Minibinder design against a Microbacterium cupin domain-containing protein

Target sequence: MTPDSPSARALHWRRALHLEPLPVESGWWAPRSRSDLPVTEGEDTLAAHNSIYYLLDAERPVNYWHRLASDDIHVLIEGGPVEYLLATDAGTIERHVLGTDLDAGEQPMVVCPAGTTKALRLMDPRGYALIGSVVTPGWAPDRVGFVAPTIPDEHRPVWLEPGTIAALTSPDTV

Starting binder sequence: MIKQIKRLIKYLKKMLKALKHRIKNNPTDPEYFKELYEYYEERLERLMKELEKYKKKKKKKKKK

Predicted structure:
Amino acid sequence: MTPDSPSARALHWRRALHLEPLPVESGWWAPRSRSDLPVTEGEDTLAAHNSIYYLLDAERPVNYWHRLASDDIHVLIEGGPVEYLLATDAGTIERHVLGTDLDAGEQPMVVCPAGTTKALRLMDPRGYALIGSVVTPGWAPDRVGFVAPTIPDEHRPVWLEPGTIAALTSPDTV
Amino acid sequence: MIKQIKRLIKYLKKMLKALKHRIKNNPTDPEYFKELYEYYEERLERLMKELEKYKKKKKKKKKK
């Protein structure tokens, strides 16, 4: 049996899961679940979790810089690999790869702690990745930020190509 | 603070429009999407109240 092309797999998932464009961050998404259990954070009441299906493909290969006030757990369902750039308030930036080749340092689960600014991109621009995303406490649209990270030049890692931060910045937020 | 709140209101309105489009065109679980839409509207109302609160603080400072 010949495997479907990456574009055929991406289109299959977009249709099967009714994925639609995600505003600002880009990519394709659909809501999957929202917990009935409440949690309290200050005077705010939030669901204990929510989850979505999320897809990157050749048409939308980037999840642009954003920051959540909650932990964000990403699990690869199919495809990949996907590069994750996680920036801290301390001016550091980490690289993780969501994928199944553990010998190559890929992990099938990437956890982004609350307050981390992150962006994603397909490592193969003609590829795809279907991702399950769980946010805990539950996602709310007023608990997100879209400011790109600032990494001091003296602390810029060698692997971070010039212009990468700008390339991962959403054109919708400026 | 006002600038940041205005950006979030704009973002939330984009999310509400996208969700309404999804409800209209892909009604696989209409009750869940309706509940999600109402939740997003509640968060928008909170942001608009916060915006008015900061506008009132700015008016008090201008009078001095």

The target was a cupin domain-containing protein from Microbacterium. Its site combined a nonpolar surface (L22, P23, V24, W29, P31, W139, P141 and F146) with polar and charged residues, including H18, E20, R34, D44 and D142. The 64-residue binder met it with two helices joined by a loop. All structures and outcomes here were computed, and none was measured. Each design made one edit to the running best, initially the starting binder.

Following L36E in helix 2, the complex showed impaired predicted binding. The leucine had rested against target P31. Glutamate kept that contact and added a salt bridge to target R34, but binder R22 lost its packing against target A30 and P31. The new ion pair apparently did not repay the cost of placing a charge beside a nonpolar ring.

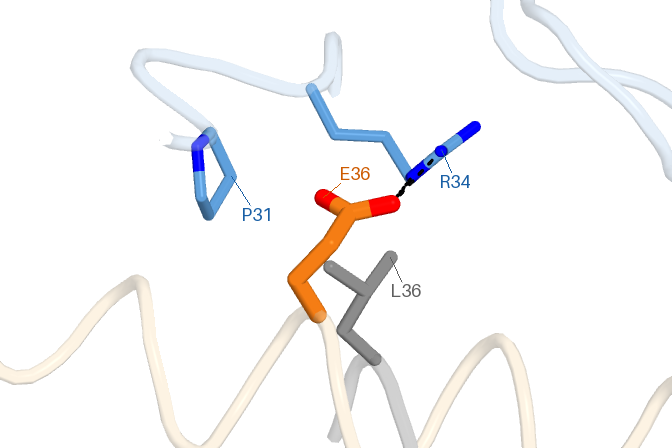
L36E beside target P31 and R34, with the old side chain gray, the new one orange and target residues blue. Here and below, any dashes link polar atoms that lie close in one sampled model; the text counts only contacts that most of the models share.

Y40F in helix 2 was flagged as probably indistinguishable from the running best in predicted binding. Either ring lay against target W139 and P141, suggesting that the hydroxyl added little. Tyrosine stayed.

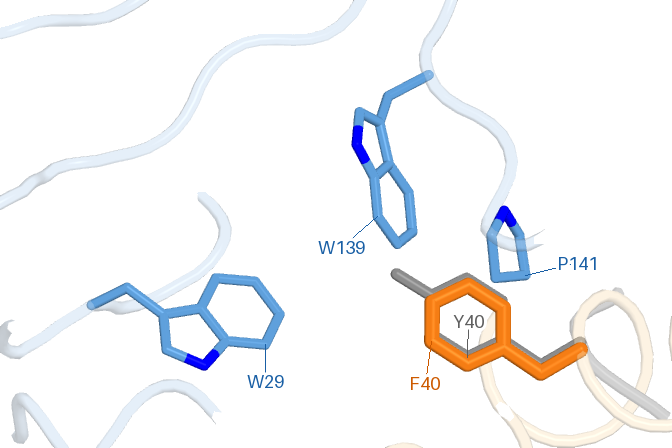
Y40F with target W29, W139 and P141.

The L12A variant was compared with the running best, and its predicted binding was judged far better. This helix 1 position touched target P141 before and after, while binder R43 gained contact with target A140 and binder Y32 lost contact with target P31. A smaller side chain may have let the helices settle more comfortably around the P141 loop. L12A was carried forward.

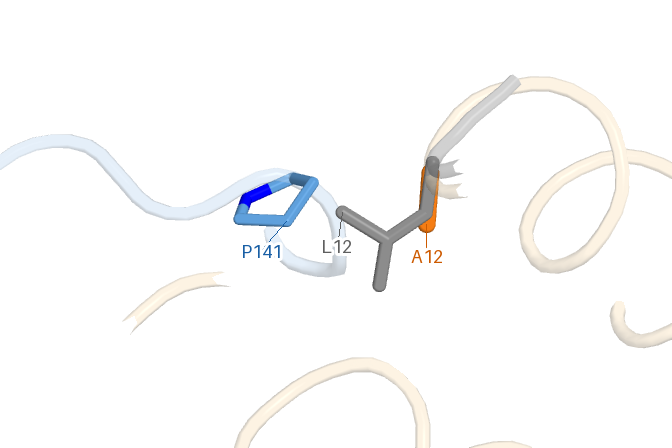
L12A next to target P141.

With L8Q in helix 1, the predicted affinity of the binder fell steeply. Leucine had leaned on target D142, whereas the glutamine variant could not be placed reliably on the target. Nonpolar bulk may have helped seat this end of the helix, though there were no dependable new contacts to examine.

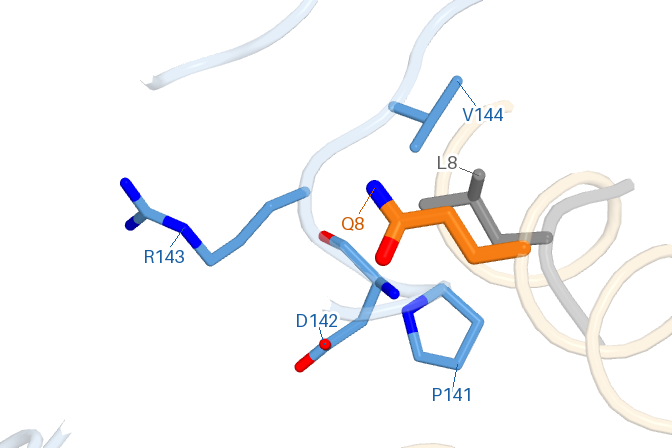
L8Q laid onto the earlier design's pose, near target P141, D142, R143 and V144.

Following M15Y in helix 1, the modelled complex showed weaker binding. Methionine had fitted among target L22, P23, W29 and W139. Tyrosine kept P23 and W139 and reached F146, but gave up L22 and W29. A flexible chain probably followed this nonpolar surface better than a rigid ring.

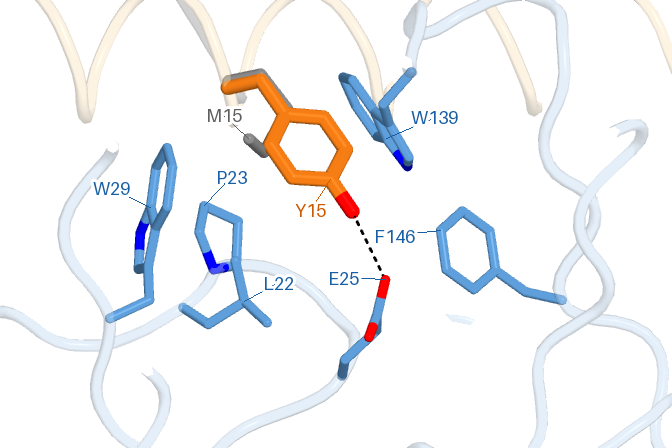
M15Y among target L22, P23, W29, W139 and F146.

Y11L in helix 1 was flagged as much looser than the running best in predicted binding. Tyrosine had spanned target V24, W139, P141, V144 and F146, and leucine reached neither valine. Binder L8 picked up target V144, but that apparently could not replace the coverage of a broad aromatic ring.

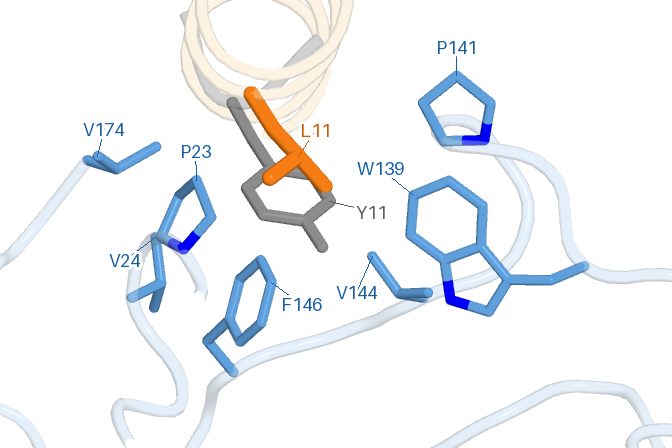
Y11L with target V24, W139, P141, V144 and F146.

The N26D variant was set against the running best, and its computed binding was judged better. In the binder's loop, asparagine had touched target H18 and hydrogen-bonded to target E20. Aspartate kept only the H18 contact, but binder P27 now met H18 too, and binder Y32 regained target P31. A better-seated loop may have outweighed the lost bond. N26D joined L12A in the running best.

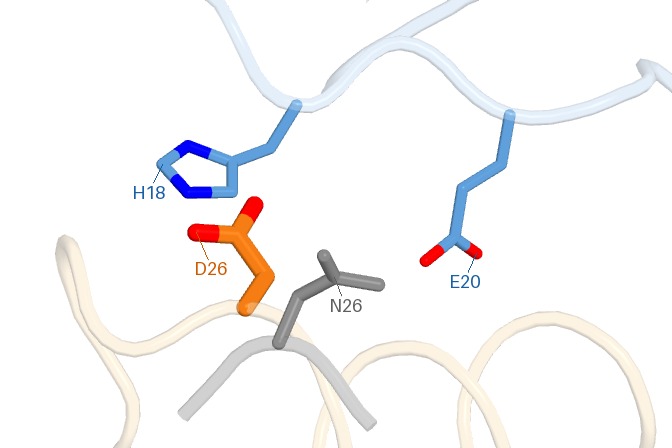
N26D beside target H18 and E20.

With L8Q, now made on the binder carrying N26D, predicted affinity again fell sharply. The leucine's contact with target D142 gave way to a complex with no trustworthy arrangement. The repeat suggested that the preference for leucine over glutamine did not depend on the loop edit.

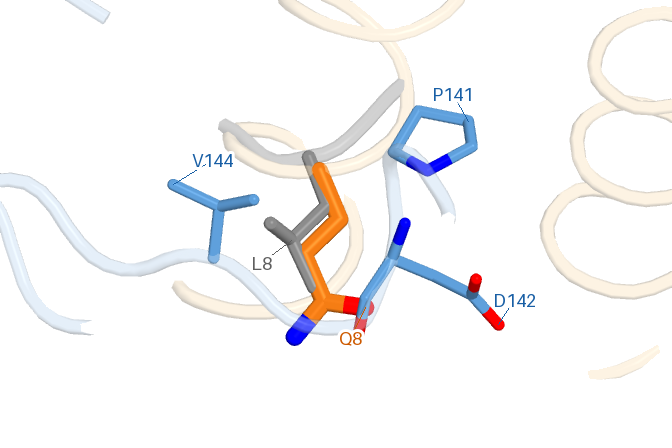
L8Q superimposed on the earlier design's pose, with target P141, D142 and V144.

Following R46N in helix 2, predicted binding was essentially unchanged. Arginine had formed a salt bridge with target D44, while asparagine made no lasting contact. That bridge seemed dispensable, perhaps because binder R43 also paired with D44. The edit was not kept.

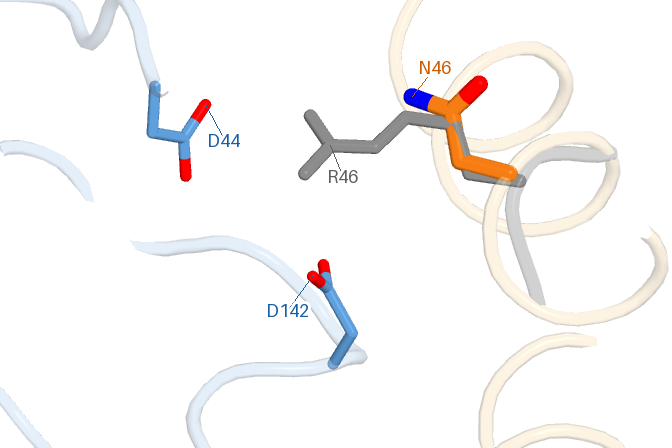
R46N near target D44 and D142.

A18I in helix 1 was flagged as binding far more loosely than the running best in the prediction. Both residues touched target P23, but contacts shifted elsewhere: binder Y11 lost target P141, binder P27 lost target H18, and binder R7 reached target F146 and D172. The branched side chain probably pushed the helix out of a close fit.

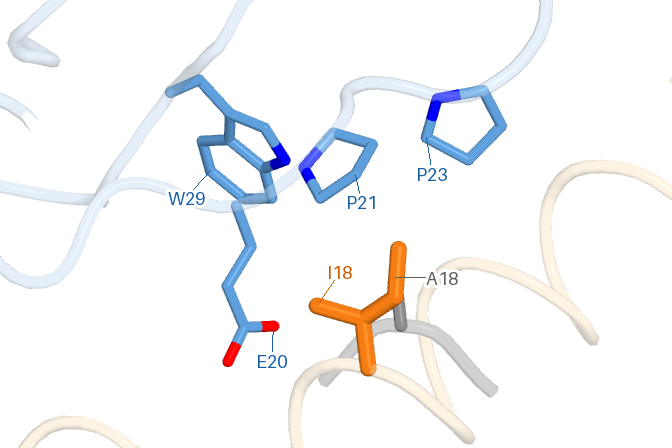
A18I with target E20, P21, P23 and W29.

The Y32I variant was weighed against the running best, and its predicted binding was judged far worse. In helix 2, tyrosine had lain along target P31, S33 and R34, hydrogen-bonding to the backbone of the latter two. Isoleucine touched target P31, R32 and S33 without those bonds. Binder R22, P27 and R43 also lost packing contacts, suggesting a disturbance beyond the edited position.

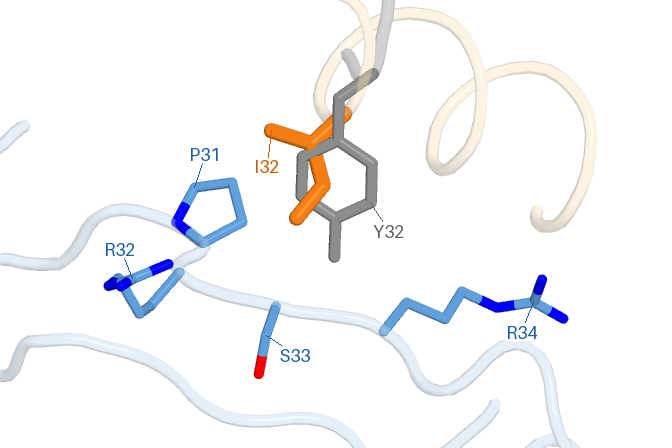
Y32I along target P31, R32, S33 and R34.

With R43M in helix 2, computed affinity dropped a long way. Arginine had formed salt bridges with target D44 and D142 and lain against A140, P141 and D142. The methionine variant found no convincing placement. Its side chain was long but uncharged, so positive charge was probably what this acidic patch required.

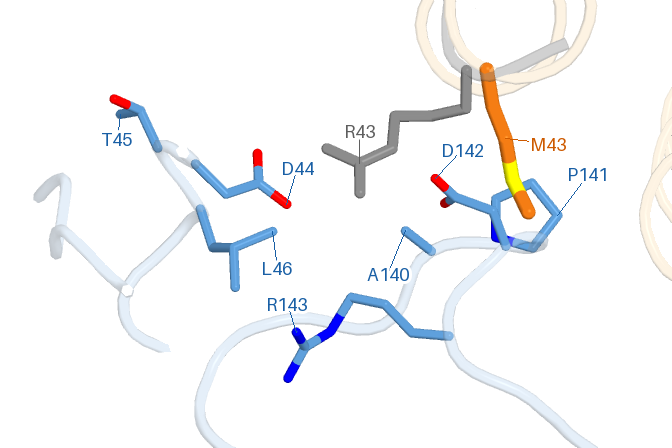
R43M laid onto the earlier design's pose, near target D44, A140, P141 and D142.

Following E50R in helix 2, the complex showed about the same predicted binding. Neither glutamate nor arginine engaged the target consistently, which probably explained why reversing the charge mattered so little. Glutamate was retained.

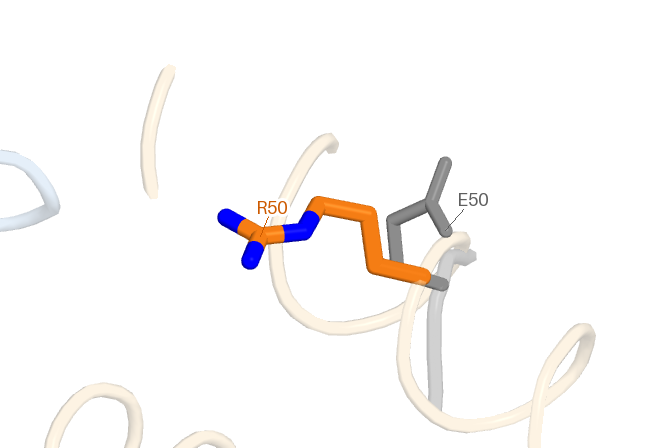
E50R, with no target residue close enough to be drawn.

Y39F in helix 2 was flagged as probably level with the running best in modelled binding. Both rings rested on target R34 and A140, so the hydroxyl appeared unnecessary here. The running best kept its tyrosine.

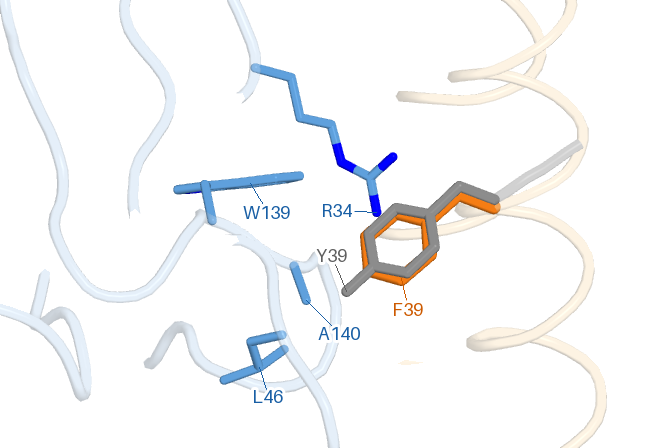
Y39F with target R34, L46, W139 and A140.

The Y32R variant was compared with the running best, and its computed binding was judged much worse. The binder adopted a different pose. Position 32 left target P31, S33 and R34 for target V24, F146 and D172, with hydrogen bonds to S170. A positive charge may have been unwelcome near target R32 and R34.

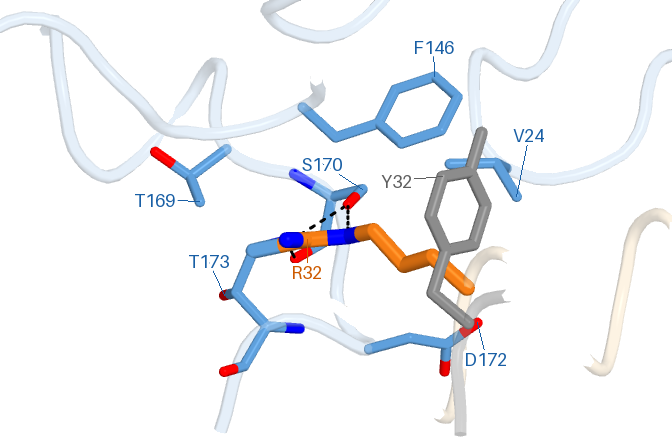
Y32R with the old binder laid onto the new pose, near target V24, F146, S170 and D172.

With D26H in the loop, predicted affinity fell. Aspartate had touched only target H18, whereas histidine contacted and hydrogen-bonded to both H18 and E20. However, binder P27 lost target H18 and binder Y32 lost target S33. The local gains seemed to come at the expense of the neighbouring fit.

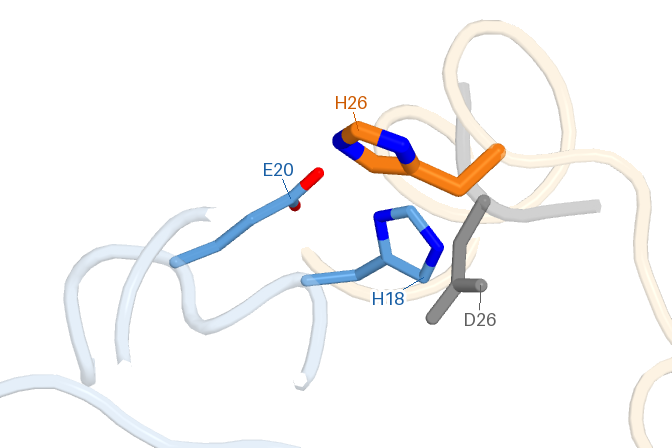
D26H beside target H18 and E20.

Following Y32F, modelled binding stayed about the same. Phenylalanine lacked the tyrosine's hydrogen bonds to the target backbone, yet still covered target P31, S33 and R34 and also touched R32. Packing therefore seemed to matter more than those bonds. The edit was not adopted.

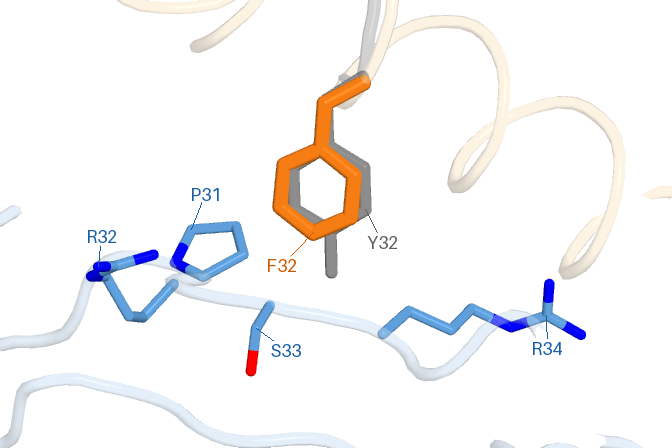
Y32F along target P31, R32, S33 and R34.

R22E in helix 1 was flagged as far looser than the running best in computed binding. Arginine had hydrogen-bonded to the backbone of target H18 and W29 while lying against E20, A30 and P31. Glutamate could not donate those bonds, touched H18 instead, and brought a negative charge close to target E20. Lost anchoring and repulsion probably both contributed.

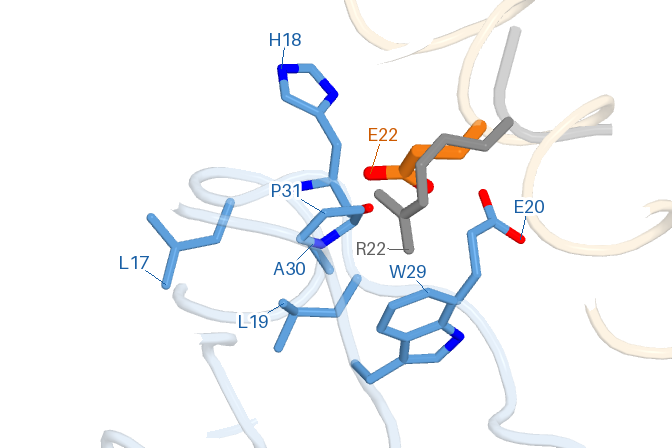
R22E among target H18, E20, W29, A30 and P31.

The Y32L variant was set against the running best, and its predicted binding was judged about equivalent. Leucine touched target P31, R32 and S33 without the tyrosine's hydrogen bonds, and binder L36 took up contact with target R34. Isoleucine had touched the same residues, so the contacts at this position did not explain their different outcomes. Branching next to the backbone may have suited the helix less well. Tyrosine stayed.

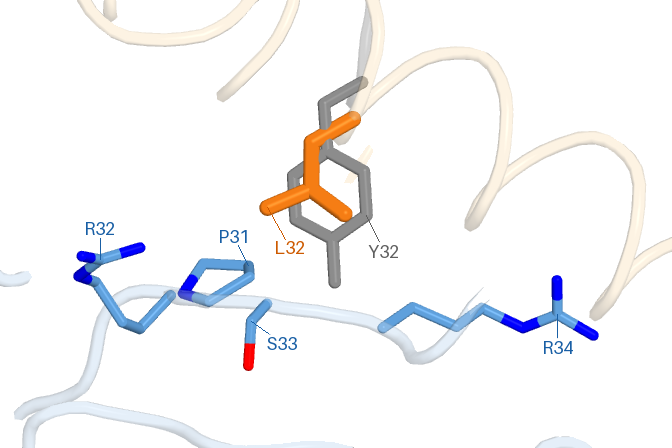
Y32L along target P31, R32, S33 and R34.

The best design overall carried L12A and N26D. Its interface was modelled with confidence, and it was predicted to bind far better than the starting binder.

Final binder sequence: MIKQIKRLIKYAKKMLKALKHRIKNDPTDPEYFKELYEYYEERLERLMKELEKYKKKKKKKKKK

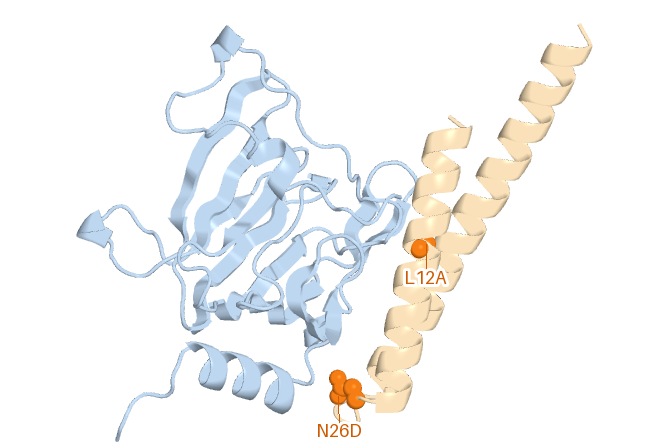
The final complex, with the target pale blue, the binder pale orange and the side chains changed by L12A and N26D as orange spheres.

Taken together, the predictions favored a binder with a broad aromatic ring at 11 and a flexible methionine at 15 over the target's nonpolar surface, supported by leucine at 8. They favored small side chains at 12 and 18, facing target P141 and P23. Arginine was preferred at 22, bonding to the backbone of target H18 and W29, and at 43, pairing with target D44 and D142. Aspartate did best of the residues tried at binder position 26. Position 32 accepted tyrosine, phenylalanine or leucine, and 39 and 40 accepted either tyrosine or phenylalanine, while the edits at 46 and 50 made little difference.

The predictions disfavored glutamine at binder position 8, leucine at 11, added bulk at 12, 15 or 18, glutamate at 22 or 36, histidine at 26, isoleucine or arginine at 32, and loss of charge at 43. An extra salt bridge or hydrogen bond brought no predicted benefit in the designs where surrounding packing was lost.